# Antibody Fv variants against a staphylococcal DUF1878 family protein

A proline in a surface loop of the target, a DUF1878 family protein from Staphylococcus, sat between the two domains of the starting antibody Fv, touched by both VH and VL. All structures and binding effects described here were inferred by computation, and none was measured.

Target: MNQEALDHELLLIKQSIDMLQETLAPDLKTRDLMLLRYGYTVNETRELDRYFYELFQSKTSVSFEDYHQKVCKIRGLPHISKIQTEDILIGYKASDLYTQLMSEILRSK

Starting Fv: VH: QVQLVQSGAEVKKPGASVKVSCKAFGYTDTDPLMHWVRQAPGQGLEWVGWIDLEDGETRYAQKFQGRVTMTRDTSISTAYMELSRLRSDDTAVYYCARVVDDDDSYGLSWGQGTMVTVSS VL: DIQMTQSPSSVSASVGDRVTIACQASQYIIRELNWYQQRPGKAPQLLIYAASKLESGVPSRFSGSGSGTDFTLTINSLQPEDFATYYCQQAFKYPATFGGGTKLEIK

Computed backbone of the complex, before any changes:
């Protein structure tokens, strides 16, 4: 399978998963779905996981605003929605990853 | 209200460098990134890169890697973008922009633009 | 990089008309799509973020819709001050990219 055909099939899969989730289970947002939805790369995911791990190990939390700014820096984007960055926290929490930290950041919103 | 004021227009020869400044007034600290975008005459918008005003970290679009340097001076709330080895196709208006995030708004604040003309 | 394609490149319309501008992304960007208005001689200004959310102070005659790869900006009851060029911009994947623009001319 060539790269163009693979990219097209992946596009259809991503669009189909989003439609199904939004229509049938709008509150079901897992980590892998949110990372897939917003197109996080391997490096961006690694940096994000490292950031959360360091906060967890130091027993430190941050405000939603500070978290959002960190994600903007990781993503390198000029204007990133708070919907995206909130969805990421929801996804980690729904996947039982850093659940207390995720709750604390979401609550500070 | 937040206002970004950029340095004045510049005329340069090919091979020279230009350094554009962007000073913030009335800014509350919401997002540390200062973004730079350019627009060639009659053309669309093109992202150049950003600088983190708090720690000085930068990220440049691949097209500009090796020719652009972004710096800041926090004592005067000013960011700089320097573009070297100028070519005629670098002729453009260069904008700085910063995210504004308050209770009822989440958007970008743009400078007025700096025209850089590269001609022989 | 994600390519953003706008259509039409220009449109002429009268005050009071409804205008629709299309934007297509080369990759799936869900709803991470912004719309900017640029009046002649001015810097761009954010109109809509996250495909459909109006920026503070933007008149309700502006609306955005779409998800995935296909997006629209609609202006209902066009006003003289809406004469401008409109750009879409994806905020999904680095580097951020803009559409080629749609020039709206009011007759």

Besides holding that proline, P78, VH surrounded target K73 with acidic side chains, while VL reached the helical surface around target D18 and Y38. Numbering is sequential along each chain. Binder residues carry VH or VL, and unprefixed residues belong to the target.

## VL E32D/F92M

VL E32 in CDR-L1 lay against Y38 and hydrogen-bonded to S81 and Q84. VL F92 in CDR-L3 covered R37, Y38 and G39, its backbone bonded to R75. The variant was a poorer predicted binder than the start, which remained the baseline. It could not be placed reliably on the target, so no contacts explained the result.

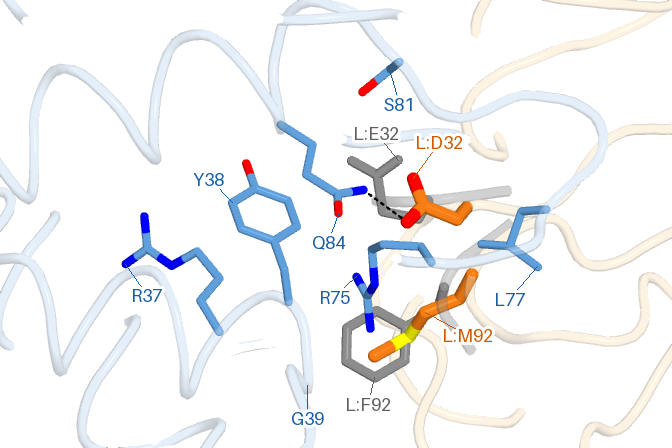
VL E32D/F92M near Y38, S81 and Q84, with old side chains gray, new ones orange and target residues blue. The close-ups each come from a single predicted structure, whose polar contacts are dashed; the text follows the consensus of the predictions, so the two can differ.

## VL Y94F

VL Y94 in CDR-L3 rested on G76. Removing its hydroxyl made the modelled interaction stronger, and this variant became the baseline. Phenylalanine kept the G76 contact, although VH T30 lost a backbone hydrogen bond to Q69. The hydroxyl had no target partner, so a plain ring was probably easier to bury.

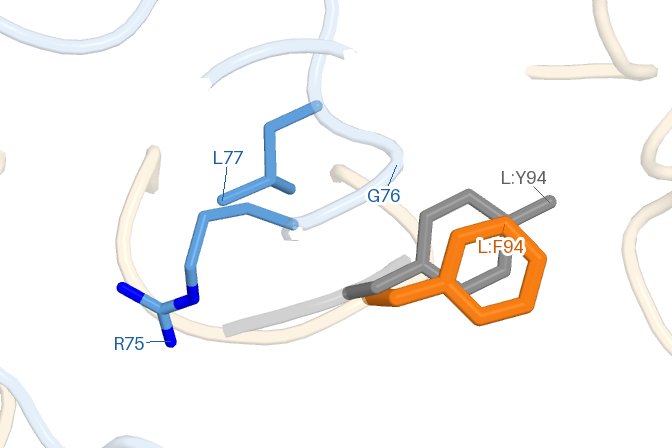
VL Y94F beside R75, G76 and L77.

## VH V99L/D103P and VL F92Y

In CDR-H3, VH V99 grazed P78 and VH D103 had no lasting contact, while VL F92 lay on Y38 and G39. Together the substitutions were predicted to boost binding, and all were kept.

VL Y92 added hydrogen bonds to K14 and the backbones of R37 and G39. VH L99 met H79, and the VH P103 backbone bonded to K82, which lost its salt bridge with VH D101. The new hydroxyl plausibly suited its polar surroundings, but its share was not isolated.

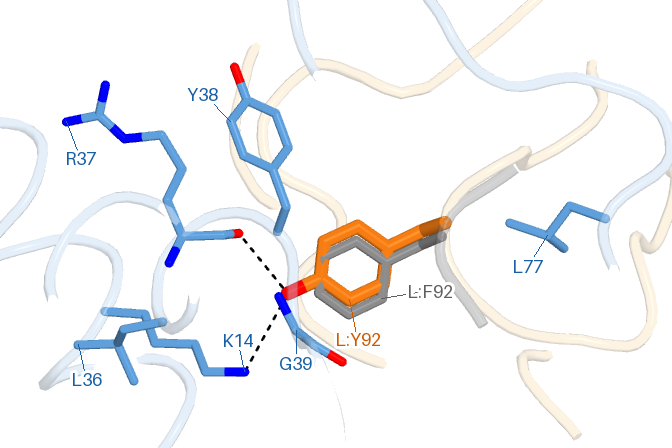
VL F92Y with K14, R37, Y38 and G39.

## VH Y106E and VL K93R

VH Y106 in CDR-H3 leaned on S81, and VL K93 in CDR-L3 only brushed L77. This pair came out ahead in the prediction and was carried forward. VH E106 hydrogen-bonded to H79 and the K82 backbone. VL R93 reached T41 and bonded to the G39 backbone, despite the nearby positive charges of K14 and R75. Either set of polar contacts could have supplied the gain.

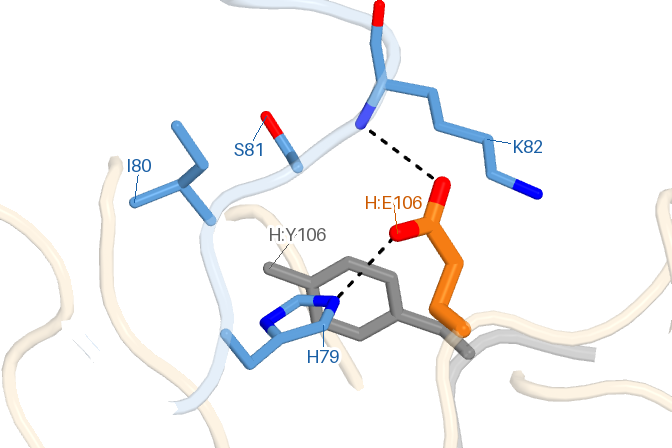
VH Y106E beside H79, I80, S81 and K82.

## VH S105W and VL Y92H/F94M

VH S105 scarcely reached K82, VL Y92 bonded to the R37 and G39 backbones, and VL F94 covered G76. The modelled interaction became much weaker, and the baseline stood. Histidine stayed on Y38 and G39 without those two bonds, methionine still met G76, and tryptophan gained nothing. The missing bonds were one likely cause.

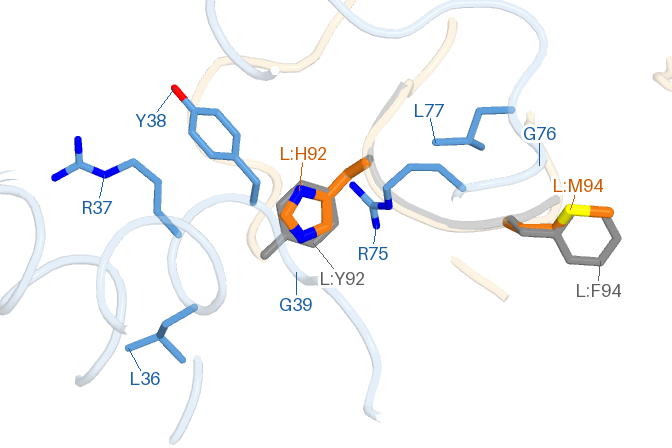
VL Y92H/F94M near R37, Y38, G39 and G76.

## VH D52A

VH D52 in CDR-H2 pressed against K73 and formed a salt bridge with it. Predicted binding was essentially unchanged, and the substitution was not adopted. Alanine hardly reached the lysine, but VH D55 and VH E57 may have supplied enough negative charge there.

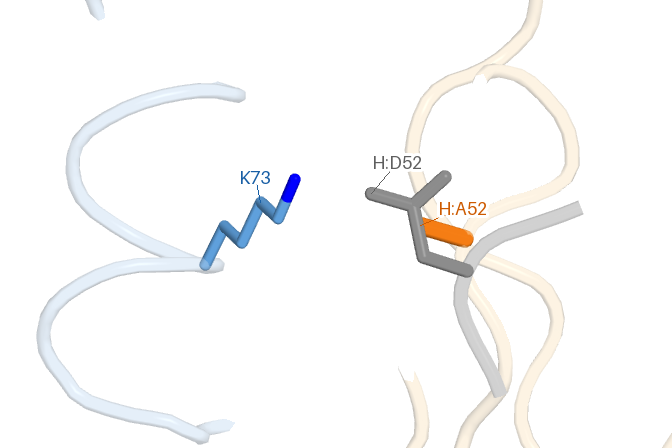
VH D52A next to K73.

## VH H35F/E57Q and VL K53F

VH H35 in CDR-H1 contacted P78, VH E57 paired with K73, and VL K53 in CDR-L2 touched I83. The combination was predicted to destabilize the complex and was dropped. Both phenylalanines preserved the packing, while glutamine replaced the salt bridge with a hydrogen bond. That exchange, or hydrogen bonds lost elsewhere to H79 and K82, may have been responsible.

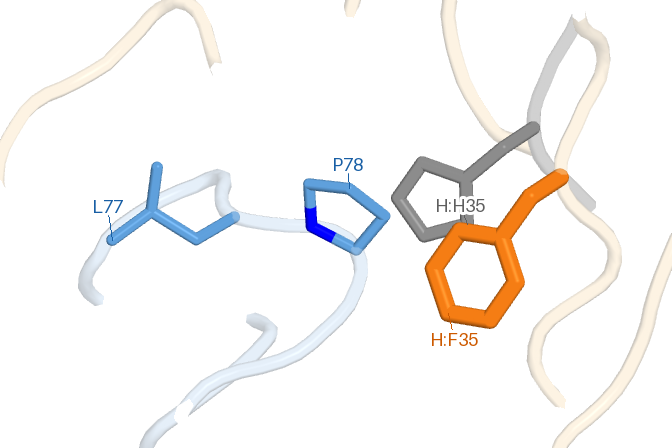
VH H35F beside L77 and P78.

## VL A91Y

VL A91 in CDR-L3 sat against I80. The variant came out level in the prediction, leaving the baseline in place. Tyrosine spread across H79, I80 and S81, and VL Y92 gained a bond to the L36 backbone, but VL E32 lost its bond to S81. These effects may have cancelled.

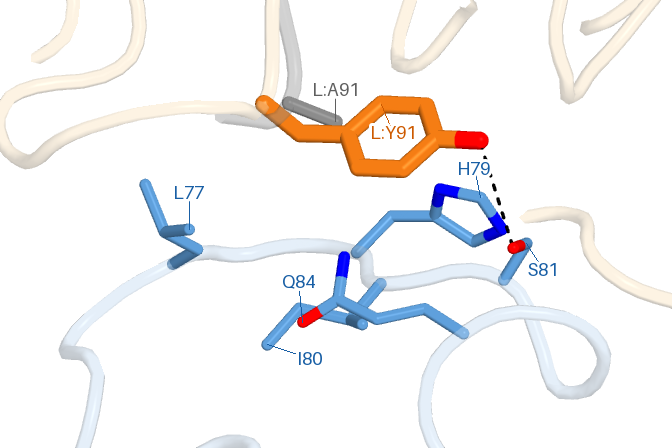
VL A91Y with H79, I80 and S81.

## VH E106D and VL E55D

VH E106 hydrogen-bonded to H79 and the K82 backbone, whereas VL E55 in CDR-L2 had no steady partner on the target. Shortening both was predicted to diminish binding, so neither substitution was kept. VH D106 only skimmed H79, S81 and K82, and VL D55 remained out of contact. Aspartate was probably too short to reproduce the glutamate's bonds.

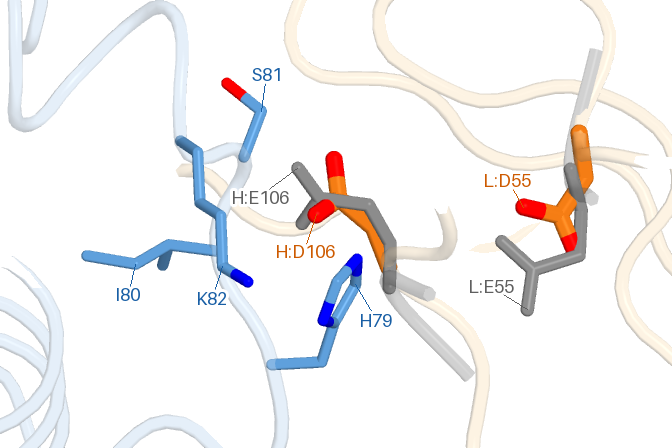
VH E106D and VL E55D, shown with H79, S81 and K82.

## VH L33Y/D55E/R59Q

VH L33 in CDR-H1 flanked K73, VH D55 formed a salt bridge with it, and VH R59 lightly touched I74 through G76. This variant fell behind the baseline in the prediction. Tyrosine and glutamate maintained their predecessors' contacts, and glutamine grazed G76. VH D52 no longer packed against K73, but the contacts offered no clear explanation.

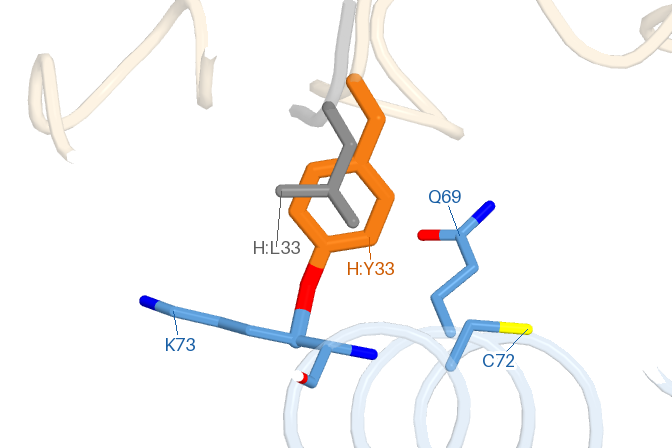
VH L33Y near Q69, C72 and K73.

## VH L33E and VL R31P

VH L33 lay alongside K73, and VL R31 in CDR-L1 formed a salt bridge with E22 while close to R37. The result was a far poorer predicted binder and was discarded. No dependable model of the complex emerged. Proline could not have kept the salt bridge, and glutamate may have been costly to bury, but neither explanation could be checked.

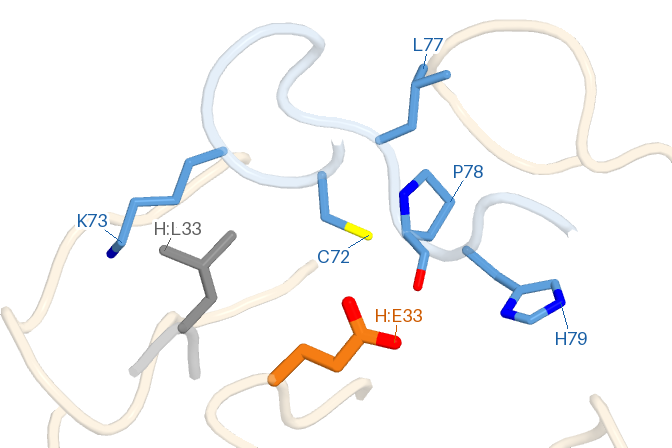
VH L33E with K73, P78 and H79.

## VL Y28L/Y49L

VL Y28 in CDR-L1 stretched over L11, K14 and Q15 and hydrogen-bonded to D18. Framework residue VL Y49 made glancing contact with H79, S81 and I83. The leucines were predicted to destabilize the complex severely and were not retained.

VL L28 kept the helix packing without the D18 bond, and VL L49 settled on S81. Hydrogen bonds from VH E106 to H79 and VL E32 to S81 also disappeared, so several lost polar contacts may have contributed.

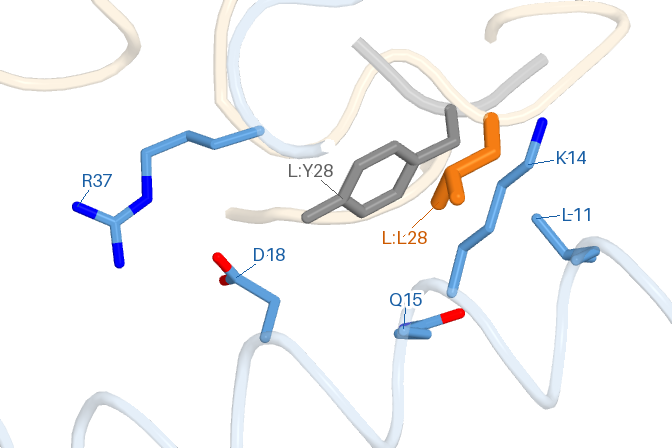
VL Y28L against L11, K14, Q15 and D18.

## VL A91V/Y92F

VL A91 touched I80, and VL Y92 bonded to the backbones of R37 and G39. The modelled interaction got weaker, and the baseline stayed. Valine added contact with H79, while phenylalanine kept the ring packing but lost both bonds. This again suggested a role for the hydroxyl, although valine could have shared the cost.

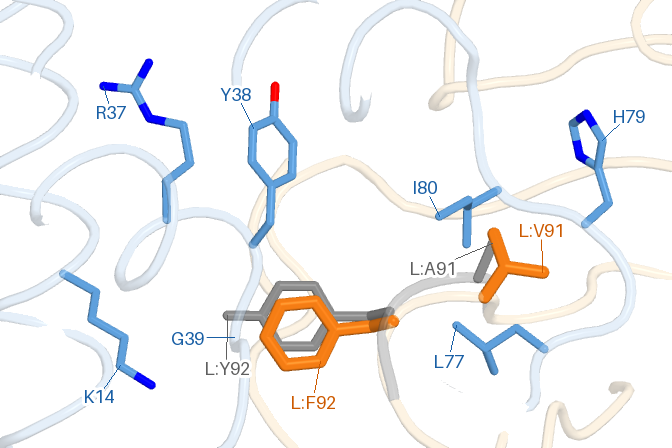
VL A91V/Y92F near R37, G39, H79 and I80.

## VH D52E/L108R

VH D52 paired with K73, and VH L108 in CDR-H3 just reached P78. The variant came out behind in the prediction and was set aside. Glutamate preserved the salt bridge, but arginine found no stable contact, and VH P103 and VH E106 lost backbone bonds to K82 and H79. The long, charged side chain may have unsettled CDR-H3.

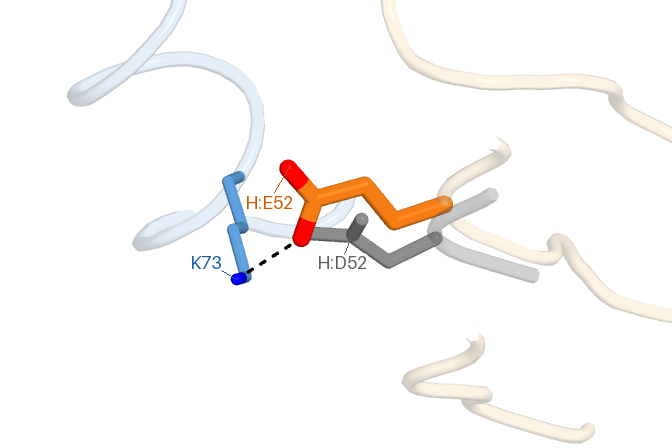
VH D52E next to K73.

## VH E106Y and VL I30R

VH E106 engaged H79, S81 and K82, while VL I30 in CDR-L1 lay against D18, R37 and Y38. These substitutions were predicted to stabilize the complex and entered the baseline.

VL R30 formed salt bridges with D18 and E22, despite the like charge of R37 nearby. The restored VH Y106 kept the backbone-mediated bonds to H79 and K82, and VL Y36 replaced VL N34 as a hydrogen-bond partner of H79. Matching the acidic patch was a plausible source of the gain, though neither substitution was tested alone.

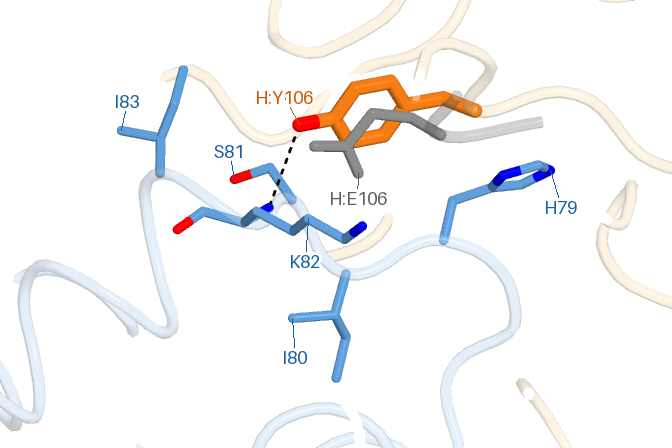
VH E106Y beside H79, S81 and K82.

## VH Y106H and VL E32W

VH Y106 rested on S81 and bonded to H79 and K82, and VL E32 touched Y38. The pair was predicted to diminish binding sharply and was rejected. Histidine retained only packing against H79. Tryptophan stayed on Y38 and bonded to the R37 backbone, but VL Y92 lost its bond to K14 and VL Y36 its bond to H79. A looser CDR-H3 or crowding by tryptophan could have accounted for this.

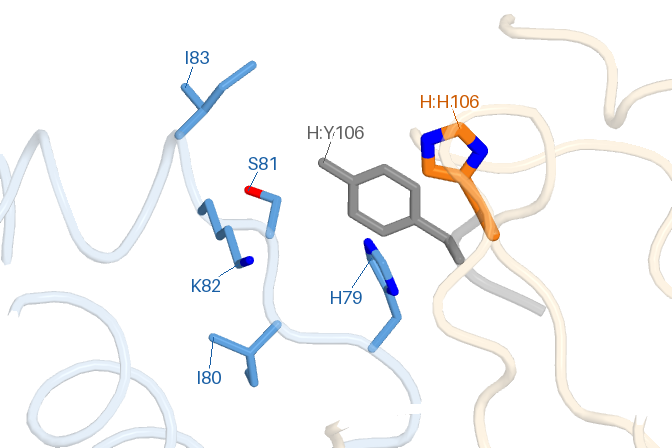
VH Y106H beside H79, S81 and K82.

## VH V99L/D103P and VL I30R/F92Y/K93R/Y94F

The best design overall carried these substitutions, with VH 106 back at its original tyrosine. It was a far better predicted binder than the start, and its interface was modelled with confidence.

Final Fv: VH: QVQLVQSGAEVKKPGASVKVSCKAFGYTDTDPLMHWVRQAPGQGLEWVGWIDLEDGETRYAQKFQGRVTMTRDTSISTAYMELSRLRSDDTAVYYCARLVDDPDSYGLSWGQGTMVTVSS VL: DIQMTQSPSSVSASVGDRVTIACQASQYIRRELNWYQQRPGKAPQLLIYAASKLESGVPSRFSGSGSGTDFTLTINSLQPEDFATYYCQQAYRFPATFGGGTKLEIK

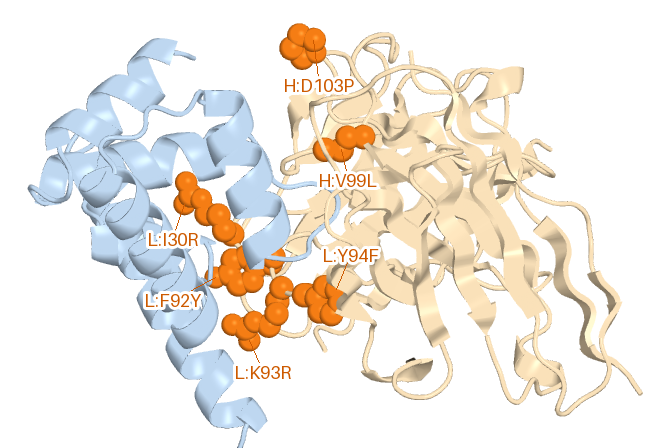
The whole final complex, with the target pale blue, the binder pale orange and side chains that differ from the start as orange spheres.

## What the predictions favored

On the helical surface, the predictions favored tyrosines with partners for their hydroxyls: VL Y28 at D18, and VL Y92 at K14 and the backbone around R37 and G39. Arginines at VL 30 and 31 complemented the acidic D18 and E22 patch.

The target loop suited aromatic packing, with VL F94 and VH W50 on G76, and VH H35 and VH W47 around P78. Phenylalanine over tyrosine at VL 94 was the only gain isolated by a single substitution. K73 was best served by VH L33 and an acidic cluster at VH 52, 55 and 57, although VH D52 alone was dispensable. Along H79 to K82, both tyrosine and glutamate at VH 106 appeared in favored variants.

The predictions disfavored variants that removed the tyrosine at VL 28 or 92, put aspartate or histidine at VH 106, replaced VL E32 or VH L33, or introduced proline at VL 31 or arginine at VH 108. Each of these came with other substitutions, so the individual penalties remained inferences.